# Reading the interface of a minibinder against a nucleotidyltransferase

The target is a nucleotidyltransferase from a Chloroflexota bacterium, or possibly one domain of it: MVESIDDRLNLARELLQVARDEFAKAEEAKGRAAVIGLRNACGKGWLAALEATNWYFLMQGVSESQLPENDRGRKYFAAQYMDRSMRRAYLEMRETFHIDGYYDASVDFDDMPRHFSELEEYIDAMEESGRNGSG

The starting design is a 71-residue minibinder: MTPEEIAEILIKEAEKTGSEEDAKEVFGILENFLKYGGTVQTIINAVEDNLDPEAVPELLAKAEELKKALQ

Predicted complex (target, then binder):
């Protein structure tokens, strides 16, 4: 029951695994199908980052009904609730997975394992900060 | 001086030292401040995070000046 908040963090990690799996399939495809698969994988990666980020906001005391509903709101909540290094990490995840990956399809396939590792580190950082924020 | 008045000063500064797009970003920060609340530090953080890096140092210097004037 308290676990319902942790369900977001679990979902974030599940979405990361889905993203990895979809990327692996995209690597086996050719031409347009590979690009579409890459975009889908990046979309799942972005959703993973979003779930971890919203979990962090909940841990800061934001209610479910007050979670940001759009990109501008999330950037504002990051400005309000995250320290500078966390905000930079959030914006980096957004740039890699949302902008370069999903919308622009401009991320290099060879870089994706590193990007997924950075996303995993982002999720871990959100969990650490959220659980240890009160000290 | 209210955080809203500070945001208006920052919008004017962004128009002077940045682009039209930077001014629109500062206006969006004001809208979010009115909707969600926050502090002058929230506005400063949002400016740092979202505006053209070339405009950010001058805007941040102005914002810190205004923040100190309120103390």
């Amino acid at each position: 029951m308290v676990e319902s908040i942790d369900d977001r963090l679990n979902l974030a990690r599940e979405l990361l695994q889905v993203a990895r799996d979809e990327f692996a399939k995209a690597e086996e495809a050719k031409g347009r199908a590979a690009v579409i698969g890459l975009r889908n994988a990046c979309g799942k990666g972005w959703l993973a980052a979003l779930e971890a980020t919203n979990w962090y906001f909940l841990m800061q005391g934001v209610s479910e009904s007050q979670l940001p509903e759009n990109d501008r709101g999330r950037k504002y909540f990051a400005a309000q609730y995250m320290d500078r290094s966390m905000r930079r990490a959030y914006l980096e995840m957004r740039e890699t997975f949302h902008i370069d990956g999903y919308y622009d399809a401009s991320v290099d396939f060879d870089d994706m394992p590193r990007h997924f590792s950075e996303l995993e580190e982002y999720i871990d950082a959100m969990e650490e900060s959220g659980r240890n924020g009160s000290g | 001086m209210t955080p809203e008045e500070i945001a208006e000063i920052l919008i004017k500064e962004a128009e002077k030292t940045g682009s039209e797009e930077d001014a629109k970003e500062v206006f969006g920060i004001l809208e979010n401040f009115l909707k969600y609340g926050g502090t002058v530090q929230t506005i400063i953080n949002a400016v740092e995070d979202n505006l053209d890096p070339e405009a950010v140092p001058e805007l941040l210097a102005k914002a810190e000046e205004l923040k100190k004037a309120l103390q």

The site is a helical surface where the target's Y76, F77 and A79 lie among the positively charged R72, K75, R84 and R87. The binder's second helix gathers around target Y76, which also hydrogen-bonds to the backbone of binder G37 in the following loop. The third helix crosses target A79 and brings acidic side chains to target R84 and R87.

Every structure and every verdict on binding here comes from a prediction, and nothing is measured. Each candidate is compared with the parent sequence, meaning the best design up to that point.

## Candidate 1: Y36E

Binder Y36, in helix 2, rests against target Y76 and F77. Does glutamate here enhance predicted binding?

Result: No, it greatly reduces predicted binding. The binder has no reliable placement, probably because a charged group is a poor substitute for a ring against these aromatic residues.

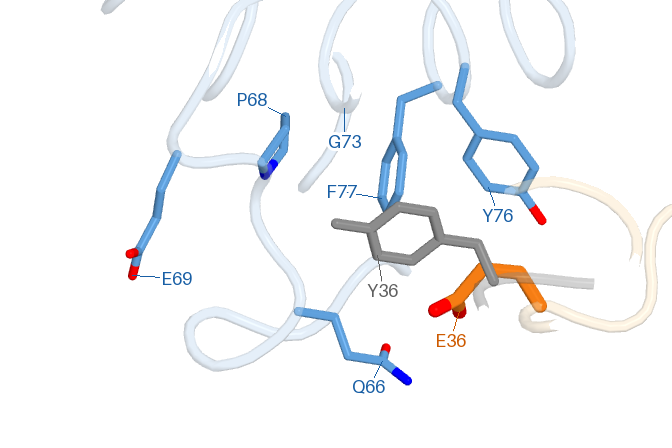
Y36E, with the old side chain in gray, the new one in orange, and target Q66, P68, E69, G73, Y76 and F77 in blue. These views use one predicted model apiece and draw its polar contacts as dashes; a bond that most other predictions lack is treated as absent in the text.

## Candidate 2: G38S

Binder G38, in the loop, only grazes target Y76 and Q80. Gain, loss or no change from G38S?

Result: A large predicted loss, with no dependable pose. Glycine can adopt backbone angles that strain other residues, and this turn may need them.

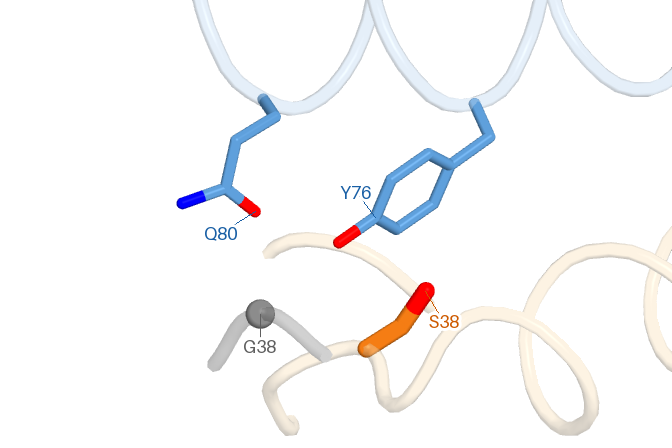
G38S beside target Y76 and Q80.

## Candidate 3: L60M

Binder L60, in helix 4, has no lasting contact with the target. Is L60M neutral as far as predicted binding goes?

Result: No, it is predicted to be beneficial, and it enters the parent sequence. Methionine makes no consistent target contact either, so the contacts leave the gain unexplained.

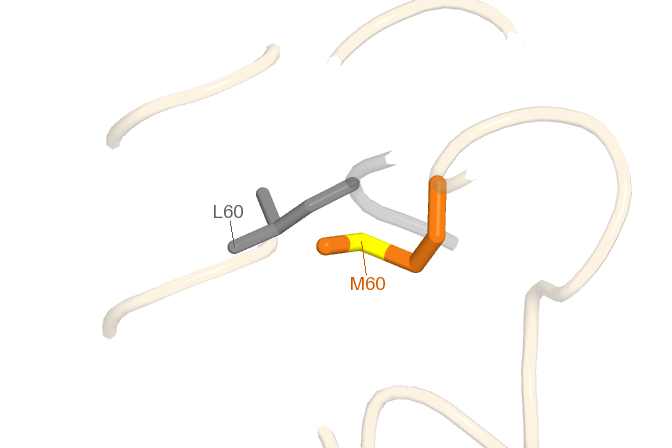
L60M, with no target residue near enough to draw.

## Candidate 4: F33Y

Binder F33, in helix 2, leans on target Y76. Does F33Y reduce the binder's predicted affinity?

Result: No, computed affinity stays about the same, and the parent keeps F33. Tyrosine only brushes Y76, but retaining an aromatic ring may be enough.

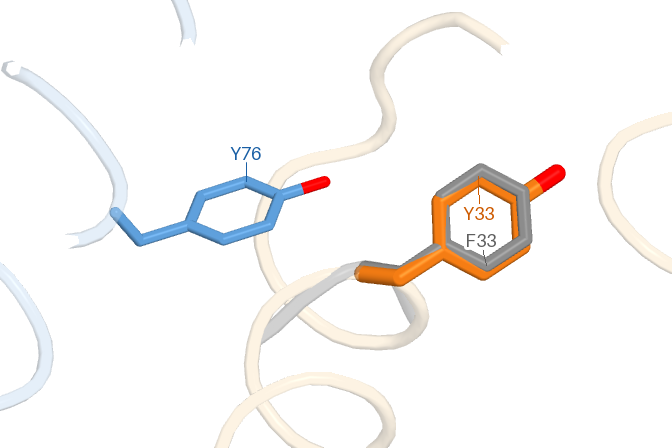
F33Y next to target Y76.

## Candidate 5: Y36F+G38N

Binder Y36 lies against target Y76 and F77, while binder G38 skims Y76 and Q80. Does Y36F+G38N enhance modelled binding?

Result: No, modelled binding falls sharply, and the pose becomes uncertain. The edits are not tested separately, though G38S makes the loss of glycine a reasonable suspect.

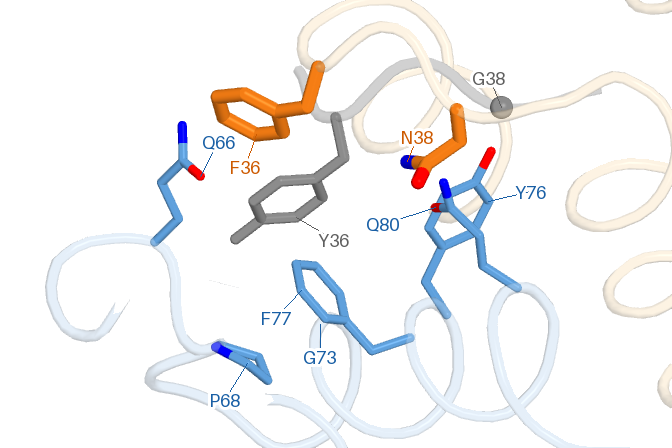
Y36F+G38N laid onto the parent's pose, with target Q66, P68, G73, Y76, F77 and Q80.

## Candidate 6: Y36E

In the parent carrying M60, binder Y36 still meets target Y76 and F77. Gain, loss or no change from Y36E in this background?

Result: A large predicted loss, again without a trustworthy pose. The repeat supports the idea that a carboxylate does not suit this aromatic patch.

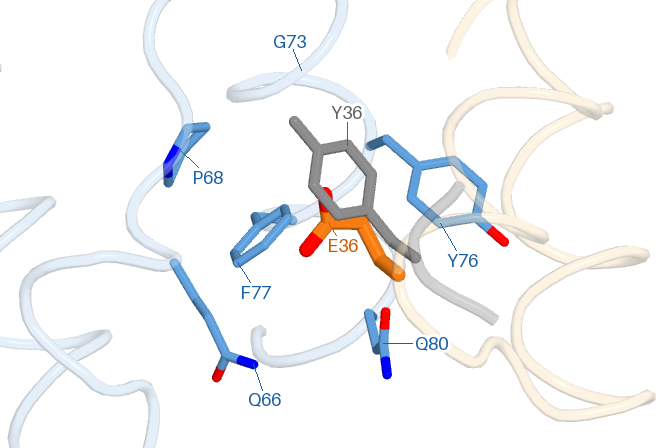
Y36E laid onto the parent's pose, with target Q66, P68, G73, Y76, F77 and Q80.

## Candidate 7: E48D

Binder E48, in helix 3, forms a salt bridge with target R84. Is shortening it to aspartate neutral for predicted binding?

Result: No, it is predicted to be detrimental. D48 still pairs with R84, but the parent's salt bridge from binder E25 to target K75 disappears. The shorter acid may shift the binder as it reaches for its partner.

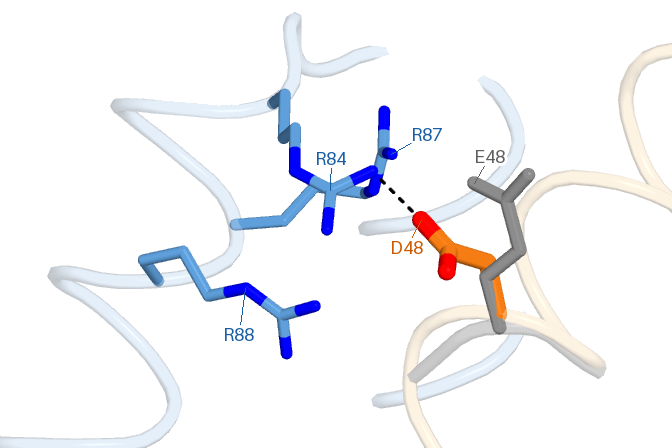
E48D with target R84, R87 and R88.

## Candidate 8: F33I

The ring of binder F33 sits against target Y76. Does isoleucine here reduce predicted affinity?

Result: Yes, predicted affinity drops steeply. I33 hardly reaches Y76, yet that is also true of the tolerated tyrosine, so this contact cannot explain the difference. A flat ring may support local packing better than a β-branched side chain does.

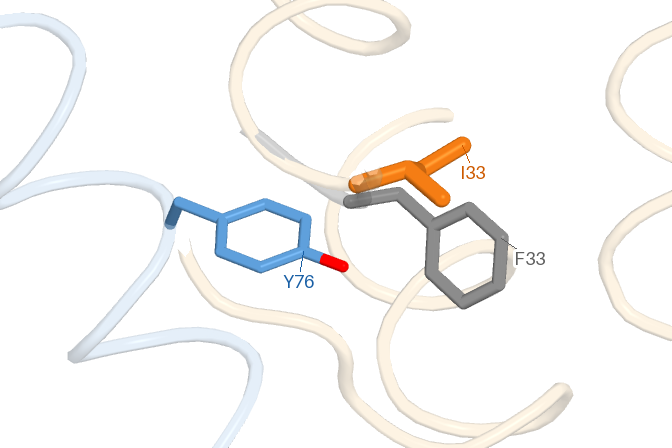
F33I next to target Y76.

## Candidate 9: I29T+D49E

In the parent, binder I29 in helix 2 only brushes target Y76. Binder D49 in helix 3 contacts target R87 and L91, forming a salt bridge with the arginine. Does I29T+D49E enhance computed binding?

Result: No, computed binding is much weaker, and no clear pose emerges. Threonine may weaken hydrophobic packing, or the longer acid may fit poorly beside R87. Either or both could be responsible.

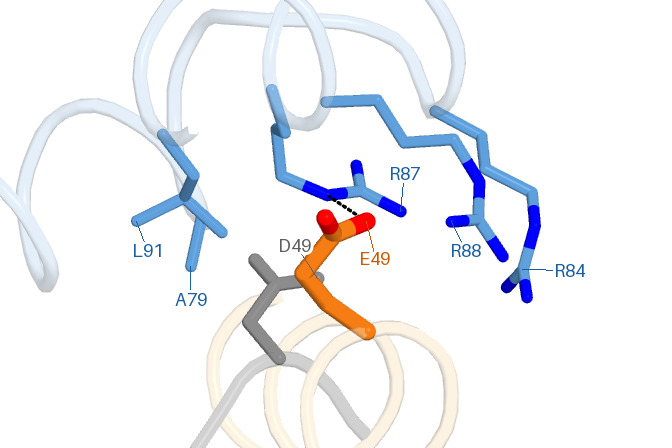
D49E with target A79, R84, R87, R88 and L91.

## Candidate 10: A46Y

Binder A46, in helix 3, makes only glancing contact with target Y76 and A79. Gain, loss or no change from A46Y?

Result: A predicted gain, and A46Y joins L60M in the parent sequence. Tyrosine settles against target K75, Y76 and A79, probably filling space that alanine leaves empty. The gain comes despite lost hydrogen bonds from binder N32 to the target R72 backbone and from binder N50 to target K75.

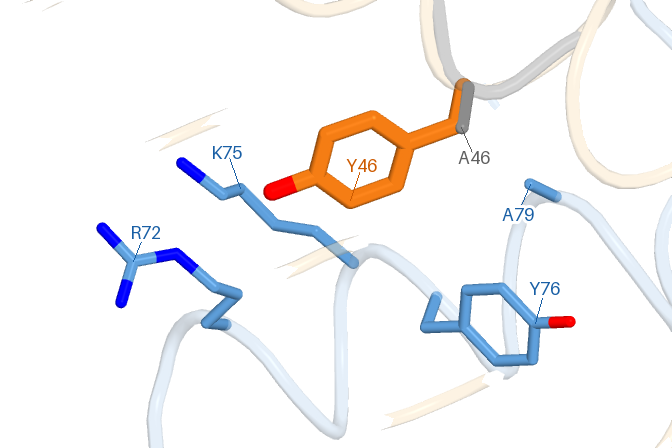
A46Y among target R72, K75, Y76 and A79.

## Candidate 11: N50D

Binder N50, in helix 3, rests against target K75. Is N50D neutral for modelled binding?

Result: No, it is predicted to be strongly detrimental. D50 forms a salt bridge with K75, while binder E25 loses its own bridge to that lysine. The acids may compete, and a charge next to binder D49 may be costly, though the contacts do not account for so large a drop.

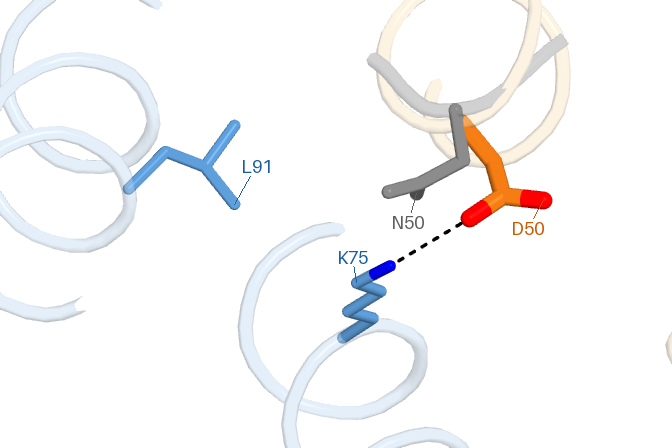
N50D with target K75 and L91.

## Candidate 12: N32L+Y36F

In helix 2, binder N32 touches target Y76, and binder Y36 touches Y76 and F77. Does N32L+Y36F reduce predicted affinity?

Result: No, it raises predicted affinity, and both edits enter the parent sequence. L32 lies against target R72 and Y76, F36 against F77, and binder F33 regains its contact with Y76. Salt bridges from binder E25 to target K75 and from binder E48 to target R87 are lost. Better nonpolar packing may outweigh them, but neither edit can be credited alone.

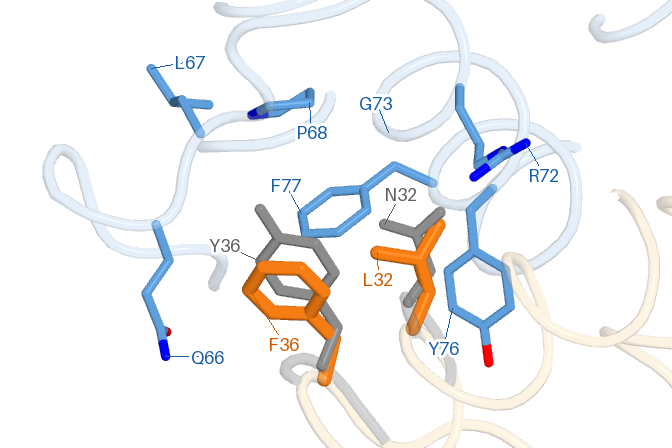
N32L+Y36F with target Q66, L67, P68, R72, G73, Y76 and F77.

## Candidate 13: Y46F

Binder Y46 presses against target K75 and Y76. Does Y46F, which removes its hydroxyl, enhance predicted binding?

Result: No, it greatly reduces predicted binding. F46 contacts target K75, Y76 and A79, while binder F36 gains contact with Y76 and binder F33 loses it. The hydroxyl may suit the polar surroundings of K75, but no specific hydrogen bond appears that would explain the loss.

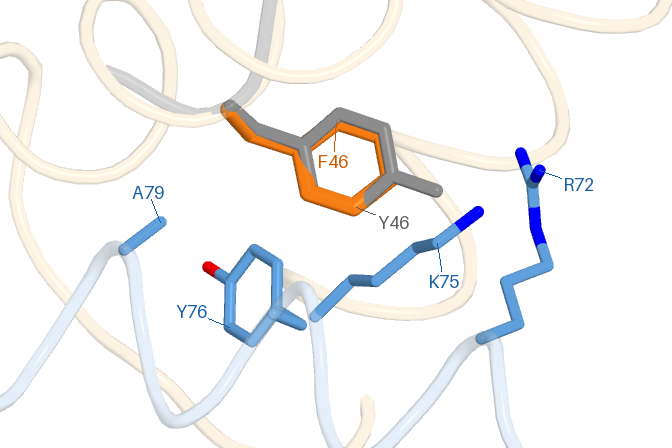
Y46F among target R72, K75, Y76 and A79.

## Candidate 14: G38L

Binder G38 still makes only light contact with target Y76 and Q80. Gain, loss or no change from G38L?

Result: A large predicted loss, with no reliable placement. Serine, leucine and asparagine (the last in a paired edit) all fare poorly here, suggesting that the loop needs glycine's flexibility or small size.

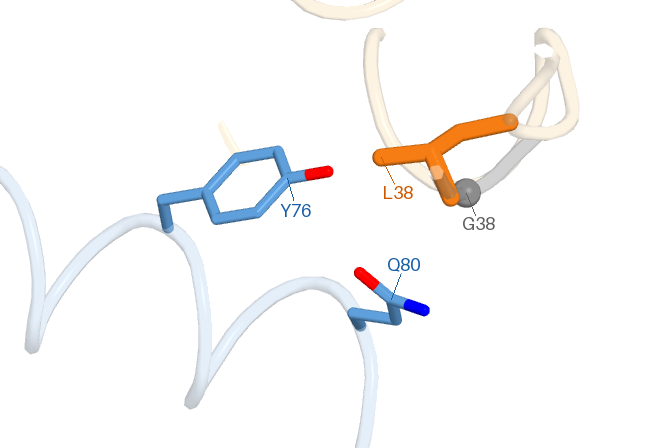
G38L beside target Y76 and Q80.

## Candidate 15: L32Y

Binder L32 nestles against target R72 and Y76. Is L32Y neutral for computed binding?

Result: No, it is predicted to be highly detrimental. Y32 hydrogen-bonds to target N70 and contacts R72, G73 and Y76, while binder F36 reaches target Q66. These added contacts do not explain the loss, although the bulky ring may strain the fit.

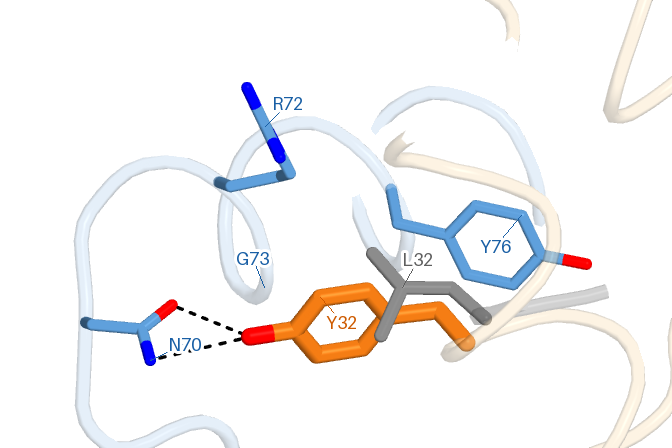
L32Y with target N70, R72, G73 and Y76.

## Candidate 16: D49Y

Binder D49 pairs its charge with target R87 and also touches L91. Does D49Y reduce predicted affinity?

Result: Yes, predicted affinity falls a long way. The binder adopts a different pose, with Y49 against target G43, K44, L47 and Y102 and a backbone hydrogen bond to target N40. Replacing the small acid probably removes an anchor for the original pose.

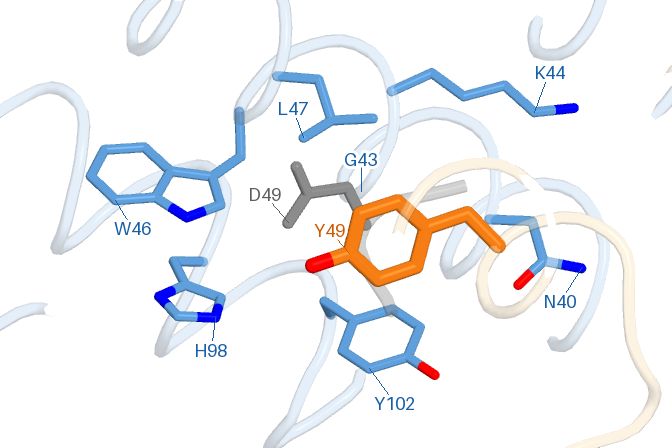
D49Y, with the parent binder laid onto the new pose, near target N40, G43, K44, W46, L47, H98 and Y102.

## Candidate 17: Y46E

The ring of binder Y46 lies along target K75 and Y76. Does glutamate here enhance modelled binding?

Result: No, modelled binding is far weaker, and the pose is uncertain. Glutamate could in principle pair with K75, but it probably cannot replace the ring's broad packing surface.

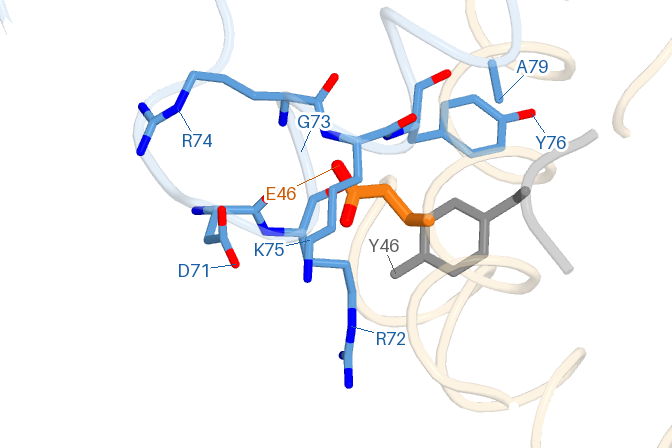
Y46E laid onto the parent's pose, with target D71, R72, G73, R74, K75, Y76 and A79.

## The resulting design

The best design is candidate 12, which carries N32L+Y36F+A46Y+L60M. It is predicted to bind far better than the starting design, and its interface is modelled with confidence.

Its sequence is: MTPEEIAEILIKEAEKTGSEEDAKEVFGILELFLKFGGTVQTIINYVEDNLDPEAVPELMAKAEELKKALQ

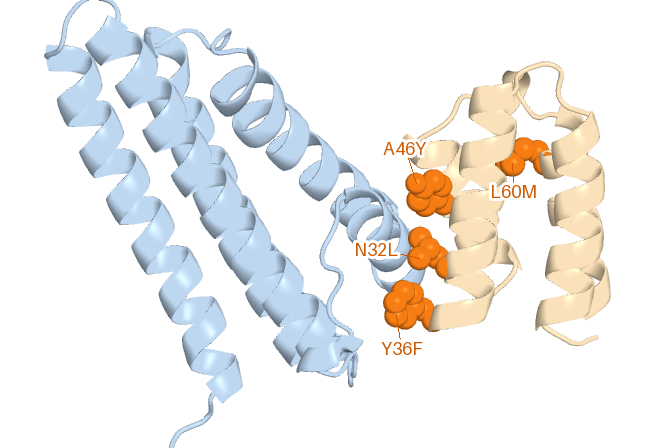
The whole final complex, with the target in pale blue, the binder in pale orange, and side chains that differ from the start as orange spheres.

## What does this target want from a binder?

The predictions favor close hydrophobic and aromatic packing around target Y76 and F77. In binder helix 2, that means leucine at 32 together with phenylalanine at 36, and phenylalanine or tyrosine at 33. In helix 3 they favor tyrosine at 46, against target K75 and Y76, over alanine, phenylalanine or glutamate.

The binder's loop fares best with glycine at 38, beside the backbone hydrogen bond from G37 to target Y76. Binder T42 covers target Y76, A79 and Q80, and binder N45 hydrogen-bonds to the A79 backbone, though no edit tests positions 37, 42 or 45.

Around this core, the favored design pairs binder E25, E48 and D49 with target R72, R84 and R87, respectively, and keeps a neutral N50 against target K75. Methionine is preferred to leucine at binder position 60, for reasons the contacts do not reveal.

The predictions argue against glutamate at binder positions 36 and 46, aspartate at 48 and 50, isoleucine at 33, tyrosine at 32 and 49, the I29T+D49E pair, and replacing G38. On this surface, an added salt bridge or hydrogen bond does not by itself improve predicted binding, so each edit has to be judged by how the whole interface responds.